Engineer: The target is a CARD domain-containing protein from salmonid fish, possibly just one domain of it. The site is a mostly helical surface toward its C-terminal end.

Target sequence: MAVPELLLATLDDLGKEELKEFKWRLRQGVEGFPQRIPMSQLEYAGREDTISKMVETYQPENAVKITLEILRKMNQNKLAETLNDKCKHHGACLRSCEGSGTSIPSGSGQSLHPKNAAEFVDRHRAELIQRVRKVMPIADDLLRRGMINYEMFANITTSKTNQGKMRELYKALQSGGTPLKTAFYRILLKNERLLVINLGKGEISSWRSGSGLTLP

Starting minibinder: SGRDMRIKRRFNRLMTRFMETFMMGEHREAERALRQIVRVQDEHPEVLAKFPEYSPELLQFYRDALRARQ

Modelled complex:
């Protein structure tokens, strides 16, 4: 992920008032970086334009350092830590990492309802069998992750049609249960994003705070 | 342009994050992603309009979903 994209993800977590404070601090300048961005370029700039001007003025590496400093001054220390970890993990433009070593952003605090993805896969079986085109990239990824074995993979490979391949894949999903169905959902979302979004619109439309999912 | 493609990739990543967190039951993270999706629409509507996969119906769907959370 390139530095501008990392910075945009970071600024997305700021609200409008926090973005105004970020831009105000950016205009005041950061110690060690004497260049200033004129107020006229920042006053009405959105998140993308602000990042572009930072990268143009300070270069990508320094834009990250400046962003980290400003976030810390705003008491956005969690966000600063997240940005620092993302830059170190992705290796984008930072050659020497300032972060002290191995952050442990494990999956702790993971979803309380992992079954929702598995239920989605079961609910939409017919539509997914009909409409999924990228069956082999999905099967390859499942094999690579050790989520299906070579026999299951071979059964998928030798089926002559996408529908046949998907039926074989669903046989494997049933034997693998919730963990395999959840992995399949994530891989499916990566390969067939718009299809998954379209199938999920009903669930999203029923989404209320504190309630479970409701399907029509 | 390169800027337009960065915005497109960011929008795609947010849509994926929303669907992933929503289906995992991570509702706080899903709502945050949804807010970010709508914010991209507010900040870059002319860029998103350049890409036909972002139909007006899809874009309005996210706005309606966010409104329903409030």
């Amino acid at each position: 992920m390139a530095v501008p994209e990392l910075l945009l993800a970071t600024l997305d977590d700021l609200g409008k008032e926090e973005l105004k404070e970020f831009k105000w601090r950016l205009r005041q300048g950061v110690e060690g970086f004497p260049q200033r961005i004129p107020m006229s370029q920042l006053e009405y700039a959105g998140r993308e334009d602000t990042i572009s001007k930072m990268v143009e003025t300070y270069q990508p590496e320094n834009a990250v350092k400046i962003t980290l400093e400003i976030l810390r001054k705003m008491n956005q220390n969690k966000l600063a830590e997240t940005l620092n970890d993302k830059c170190k993990h992705h290796g984008a433009c930072l050659r020497s990492c300032e972060g002290s070593g191995t952050s442990i952003p494990s999956g702790s605090g993971q979803s309380l309802h992992p079954k929702n993805a598995a239920e989605f896969v079961d609910r939409h079986r017919a539509e997914l069998i009909q409409r999924v085109r990228k069956v082999m990239p999905i099967a390859d990824d499942l094999l690579r992750r050790g989520m299906i074995n070579y026999e299951m993979f071979a059964n998928i490979t030798t089926s002559k049609t996408n529908q046949g391949k998907m039926r074989e894949l669903y046989k494997a999903l049933q034997s693998g249960g919730t963990p395999l169905k959840t992995a399949f959902y994530r891989i499916l979302l990566k390969n067939e994003r718009l299809l998954v979004i379209n199938l999920g619109k009903g669930e999203i439309s029923s989404w209320r705070s504190g309630s479970g999912l409701t399907l029509p | 342009s390169g800027r337009d493609m960065r915005i497109k990739r960011r929008f795609n990543r947010l849509m994926t994050r929303f669907m992933e967190t929503f289906m995992m039951g991570e509702h706080r993270e899903a709502e945050r992603a949804l807010r970010q999706i709508v914010r991209v629409q507010d900040e870059h509507p002319e860029v998103l309009a350049k890409f036909p996969e972002y139909s007006p119906e899809l874009l309005q769907f996210y706005r309606d979903a966010l409104r329903a959370r409030q």

How do they meet?

Analyst: All structures and binding outcomes here are computed estimates, and none has been measured. The binder has 70 residues, so higher numbers always belong to the target, and I flag its lower-numbered ones. The binder's first helix lays M15, F18, M19, F22 and M23 over a hydrophobic patch that includes Y185, L189, I197, I204 and W207, while E20 forms a salt bridge with R186. Helices 2 and 4 also reach W207, and several charged residues meet the target's N-terminal region. Each variant builds on the best design so far, the parent sequence.

Engineer: Say whether E26L/A65M raises binding.

Analyst: It doesn't; it lowers predicted binding. Loop residue L26 finds L112, and M65 on helix 4 reaches I204, S205 and W207, where alanine only grazed I204. But the binder shifts and R10 loses its salt bridge to target D12, so the added packing may come at a cost elsewhere.

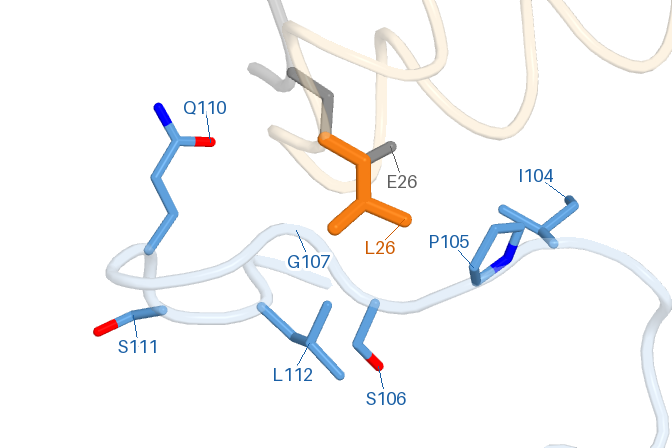
E26L near target Q110, S111 and L112, with the old side chain gray, the new one orange and target residues blue. Throughout, dashed lines are the polar contacts of just the one model drawn; a bond that most other predictions lack is treated as absent in the text.

Engineer: Can the M19L/H44N variant out-bind the parent sequence?

Analyst: No, it is predicted to fall short. L19 keeps the backbone hydrogen bond to Y185 and touches L189 and I197, but loses V196 and I204, perhaps because branched leucine lacks methionine's reach. Loop position 44 stays off the target either way.

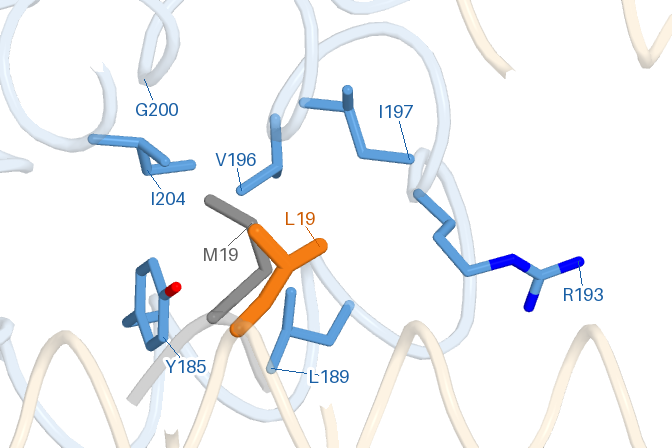
M19L among target Y185, L189, V196, I197 and I204.

Engineer: Is binding lost with M19H/R69G?

Analyst: No, predicted binding is gained, and both swaps carry forward. H19 keeps methionine's partners except V196, while G69 on helix 4 gives up arginine's hold on W207, R208 and S209. The binder resettles, pairing R9 with target E48 and bringing M23 against N116. That repositioning may be the benefit, though neither swap can be credited alone.

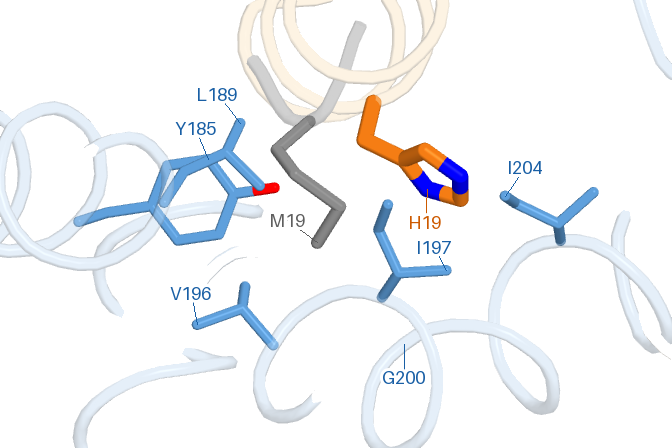
M19H among target Y185, L189, V196, I197 and I204.

Engineer: Say whether N12Q/R13K/F22W/L58Y raises binding.

Analyst: It doesn't; modelled binding drops sharply. On helix 1, Q12 still meets R193, but K13 loses arginine's salt bridges to target D12 and E48, and W22 loses E203. Y58 adds a backbone hydrogen bond to K201. The larger rings may displace the binder, since H27 also leaves W207.

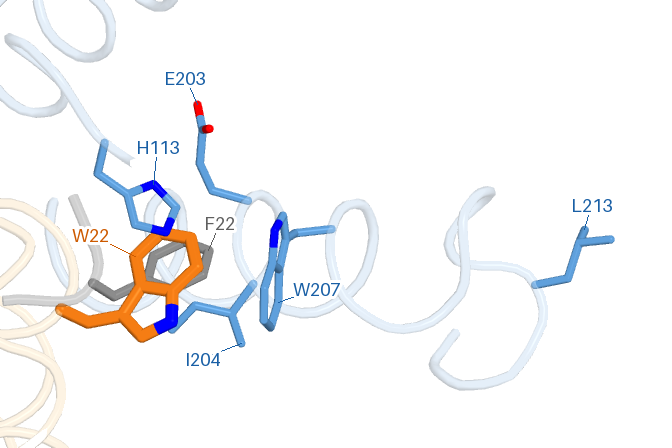
F22W beside target E203, I204 and W207.

Engineer: Can R9L/E26K/H27D/E57D out-bind the parent sequence?

Analyst: No, it falls far short in the prediction. L9 cannot keep the salt bridge to target E48, and K26 puts a positive charge near R186, which probably repels it. D27 on helix 2 trades W207 packing for a salt bridge with K115, and D57 loses a faint contact with K201.

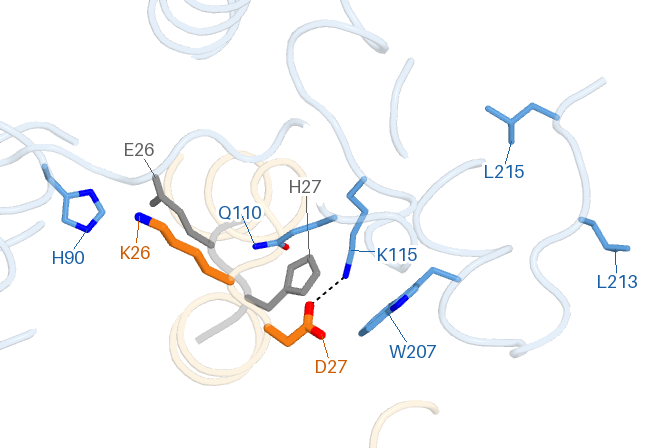
H27D and E26K with target K115 and W207.

Engineer: Is binding lost with T16I/E20Q/E26L/L58F?

Analyst: Yes, predicted binding declines steeply. On helix 1, I16 adds packing but cannot make threonine's hydrogen bond to R193, and neutral Q20 gives up the R186 salt bridge to rest on L189. F58 reaches L194 and I197, while L26 finds no partner. Extra hydrophobic contact seems a poor substitute for those polar links.

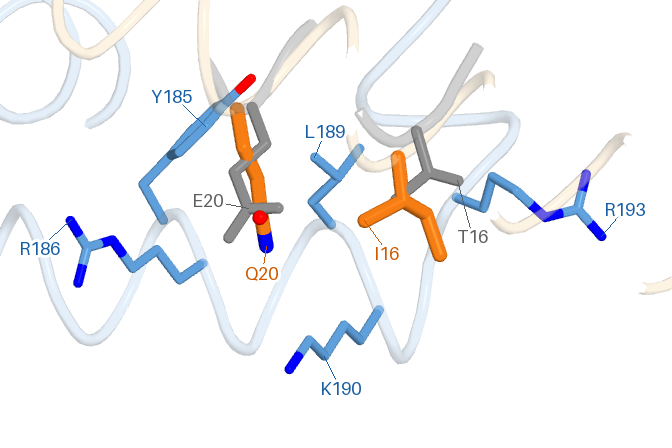
E20Q and T16I near target R186, L189 and R193.

Engineer: Say whether F18L/M24F raises binding.

Analyst: It does in the prediction, and this becomes the parent sequence. L18 still rests against I204. F24, at the end of helix 1, keeps A117, T182, Y185 and R186 while letting go of P114. Elsewhere, A30 meets W207, and L34 and L66 engage R208. A rigid ring at 24 and a smaller residue at 18 may together seat the helices better.

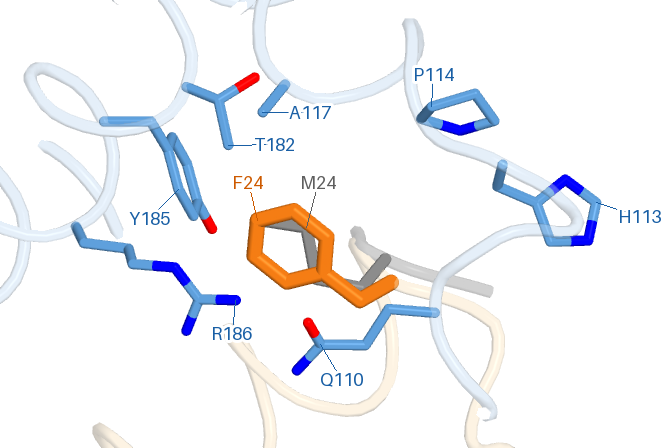
M24F against target A117, T182, Y185 and R186.

Engineer: Can E20L/E31D out-bind that parent sequence?

Analyst: No, it is predicted to fall far short, with no reliable bound arrangement. In the parent sequence, E20 pairs with R186 and E31 on helix 2 lies against R208. Leucine removes the first charge and aspartate shortens the second side chain, so either could be responsible.

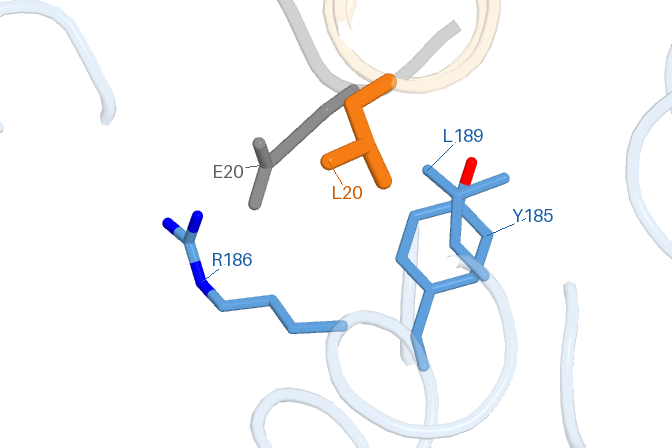
E20L laid onto the earlier design's pose, near target Y185, R186 and L189.

Engineer: Is binding lost with R13K/F22Y/R39E/A68L?

Analyst: Yes, computed binding declines greatly, and the placement is too uncertain to read new contacts. Beforehand, R13 pairs with target D12 and E48, R39 skims target D13, A68 touches R208, and F22 sits against E203, I204 and W207. Tyrosine's hydroxyl may fit poorly there, or E39 may repel target D13.

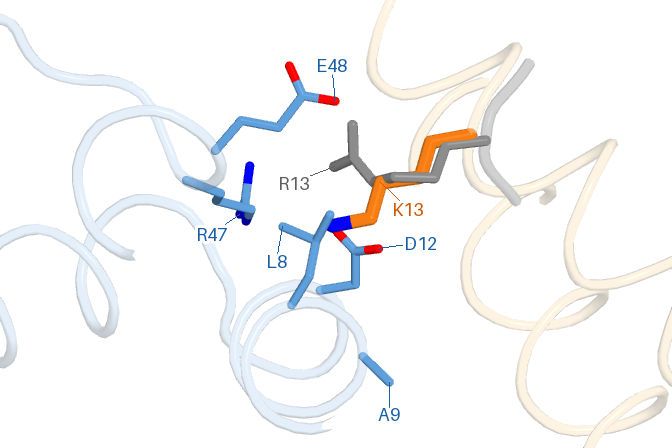
R13K laid onto the earlier design's pose, near target L8, D12 and E48.

Engineer: Say whether M15L/H27D/Q41M/Y62F raises binding.

Analyst: It does, as modelled, and all four swaps are kept. L15 adds R193 to its I197 contact. F62 on helix 4, lacking tyrosine's hydroxyl, settles against hydrophobic I197. D27 keeps the packing and hydrogen bond with W207 and adds a K115 salt bridge, while M41 stays off the target. As the binder shifts, H19 leaves I204 but gains F120 and another hydrogen bond to Y185. H27D also appears in an earlier, much poorer variant, so any benefit may depend on its companions.

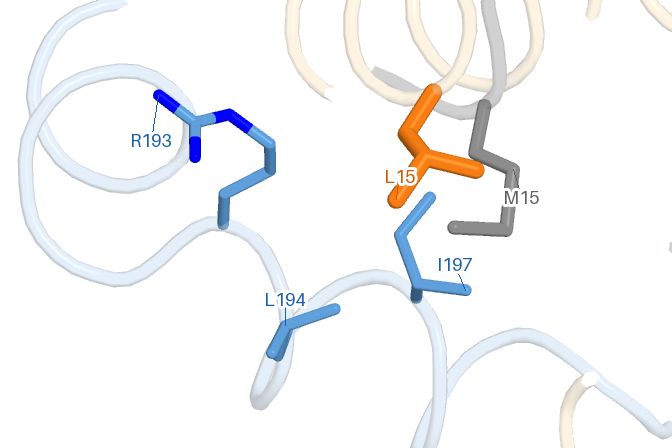
M15L beside target R193, L194 and I197.

Engineer: Can N12S/Q36M/R39K/L58I out-bind the new parent sequence?

Analyst: No, its predicted binding is far weaker. S12 keeps asparagine's links to R193, and positions 36 and 39 on helix 2 have no lasting contact before or after. I58 leans on K201, where leucine lightly brushed L194, I197, N198 and K201, and L18 loses I204. These small changes don't explain so large a drop.

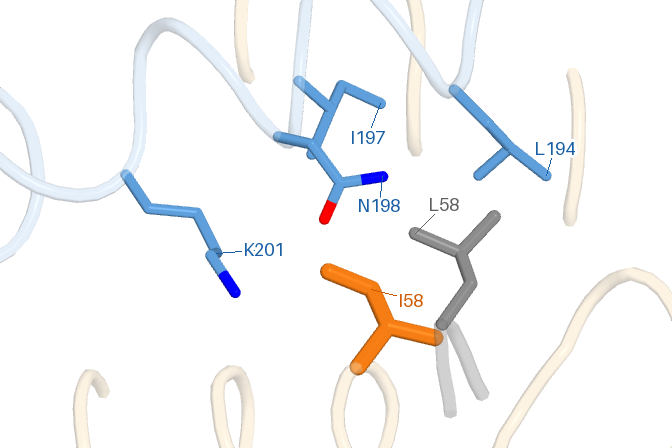
L58I near target L194, I197, N198 and K201.

Engineer: Is binding lost with R3E/T21S?

Analyst: No, it's predicted to be preserved, and the parent sequence stands. Neither helix 1 position holds the target beforehand. The charge reversal lets E3 pair with target R47, while S21 remains free. The new salt bridge lies away from the main patch and seems to add little.

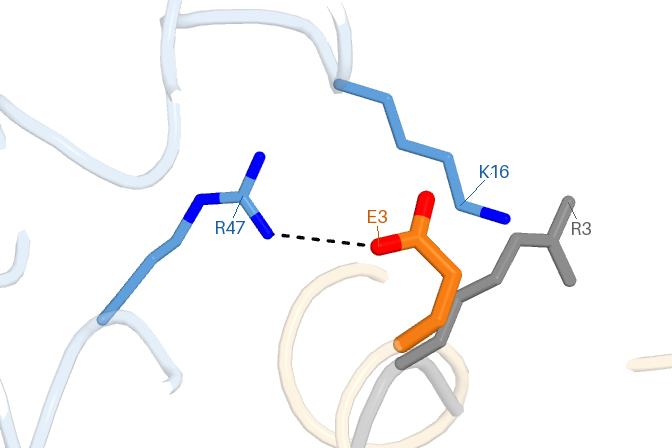
R3E near target K16 and R47, with the old binder laid onto the new pose.

Engineer: Say whether R3E/I7V raises binding.

Analyst: It doesn't; predicted binding is flat. E3 again pairs with target R47 and also touches target K16, while position 7 on helix 1 stays out of contact. The binder moves, and F22, M23 and D27 all lose K115, so gains and losses may cancel.

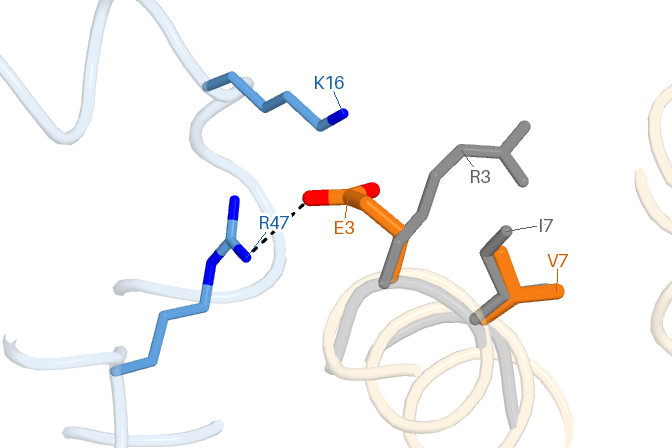
R3E and I7V with target K16 and R47, the old binder laid onto the new pose.

Engineer: Can E20I/G69Q out-bind the parent sequence?

Analyst: No, it falls far short in the model. I20 touches L189 instead of pairing with R186. Q69 gains hydrogen bonds to the backbone of W207 and S209, but D27 loses K115, and E31 and L34 leave R208. Glutamine, leucine and isoleucine at 20 all accompany large losses, which suggests the charge matters, although none is tested alone.

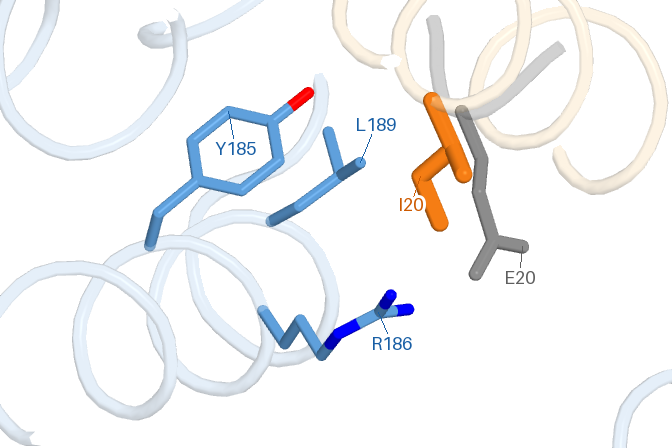
E20I near target Y185, R186 and L189.

Engineer: Is binding lost with I7K/D27I?

Analyst: No, it's expected to hold about level, and neither swap is kept. K7, like isoleucine, has no stable partner. I27 still lies against W207, without aspartate's hydrogen bond or its K115 salt bridge, so those polar links appear dispensable.

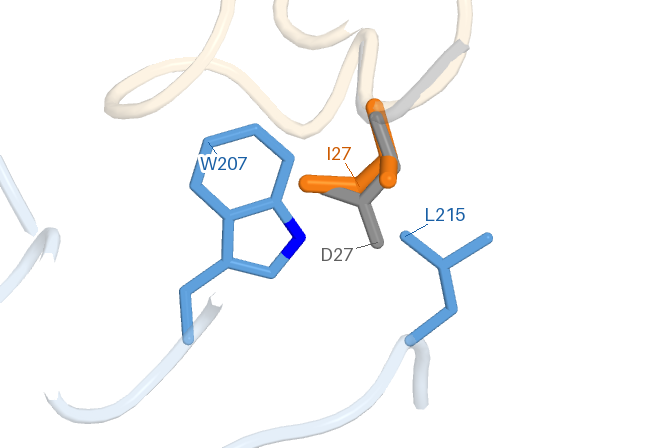
D27I near target W207 and L215, with the old binder laid onto the new pose.

Engineer: Say whether L15Y/F61D raises binding.

Analyst: It doesn't; predicted binding falls greatly, and no dependable complex emerges. In the parent sequence, L15 fits against R193 and I197, and F61 on helix 4 covers K201 and I204. Tyrosine may be too bulky, and aspartate probably suits I204 poorly, even with a lysine nearby.

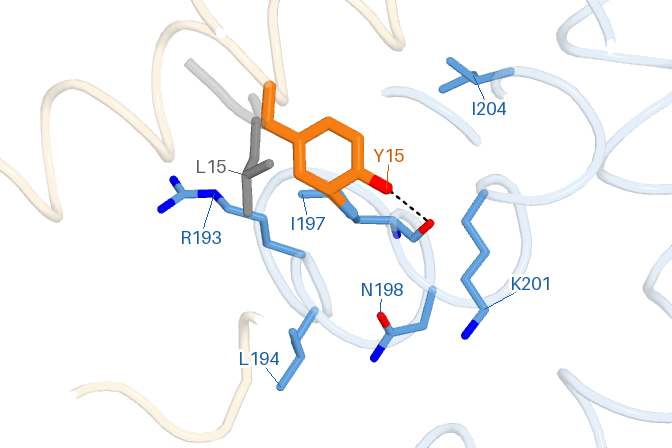
L15Y with target R193, L194 and I197.

Engineer: Can L15I/L58F out-bind the parent sequence?

Analyst: No, it is computed to fall short. I15 keeps R193 and I197, and F58 turns light touches into firm packing against L194, I197 and N198. Yet N12 loses its backbone hydrogen bond to R193. Isoleucine's branching near the backbone, or the bulkier ring, may disturb how helix 1 sits.

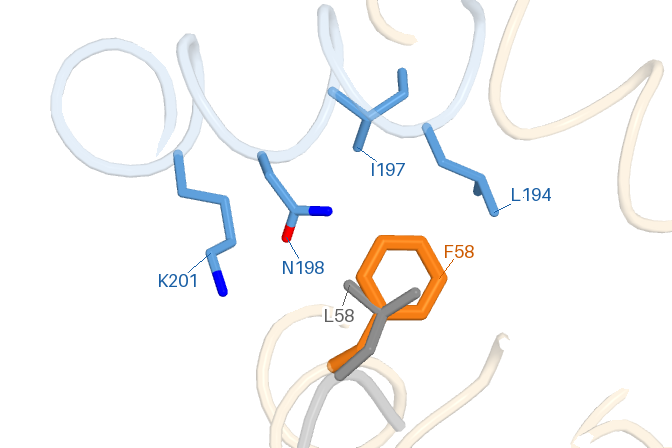
L58F near target L194, I197, N198 and K201.

Engineer: Is binding lost with L15M/H19M/D27H/G69R?

Analyst: No, predicted binding is preserved, and the parent sequence stays. All four swaps restore starting residues. M15 adds L194, and M19 trades F120, V196 and some Y185 contact for L189 and I204. H27 keeps W207 but loses K115, while R69 regains W207 and R208. The two sets seem to be comparable ways of covering this surface.

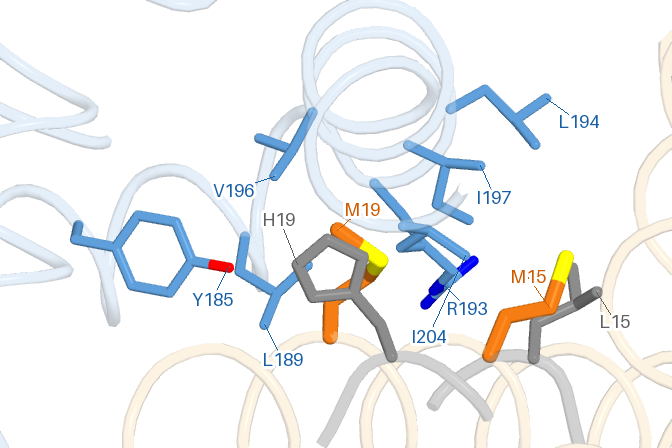
H19M and L15M among target Y185, L189, R193, L194, I197 and I204.

Engineer: Which design is best overall?

Analyst: The one carrying M15L/F18L/H19 in place of methionine/M24F/H27D/Q41M/Y62F/R69G. It is predicted to bind far better than the start, with a confidently modelled interface.

Final sequence: SGRDMRIKRRFNRLLTRLHETFMFGEDREAERALRQIVRVMDEHPEVLAKFPEYSPELLQFFRDALRAGQ

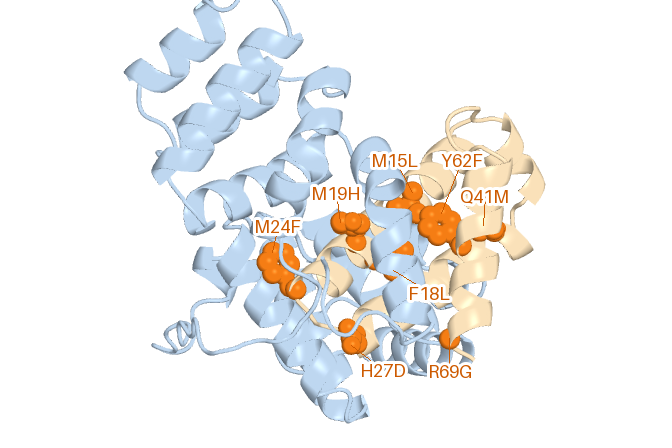
The whole final complex, with the target pale blue, the binder pale orange and side chains that differ from the start as orange spheres.

Engineer: What does this target want from a binder?

Analyst: The predictions favor a largely hydrophobic face on helix 1: leucine or methionine at 15 against I197, leucine at 18 against I204, phenylalanine at 22 against I204 and W207, and M23 and F24 around A117 and Y185. Histidine or methionine can serve at 19, depending on the accompanying swaps. Phenylalanines at 61 and 62 extend that face from helix 4.

Around it, they favor polar partners for the target's arginines: above all E20 for R186, with N12 and T16 for R193 and E31 for R208. Position 27 accepts several side chains that lie against W207, and swaps at 3, 7 and 21 change little.

They disfavor removing the charge at 20, placing a positive charge near R186, enlarging the ring at 22, replacing L58, or combining a bulky residue at 15 with an acid at 61. Each of these is inferred from swaps made in groups. Added contacts often accompany weaker predicted binding, so a swap is best judged by what happens across the whole interface.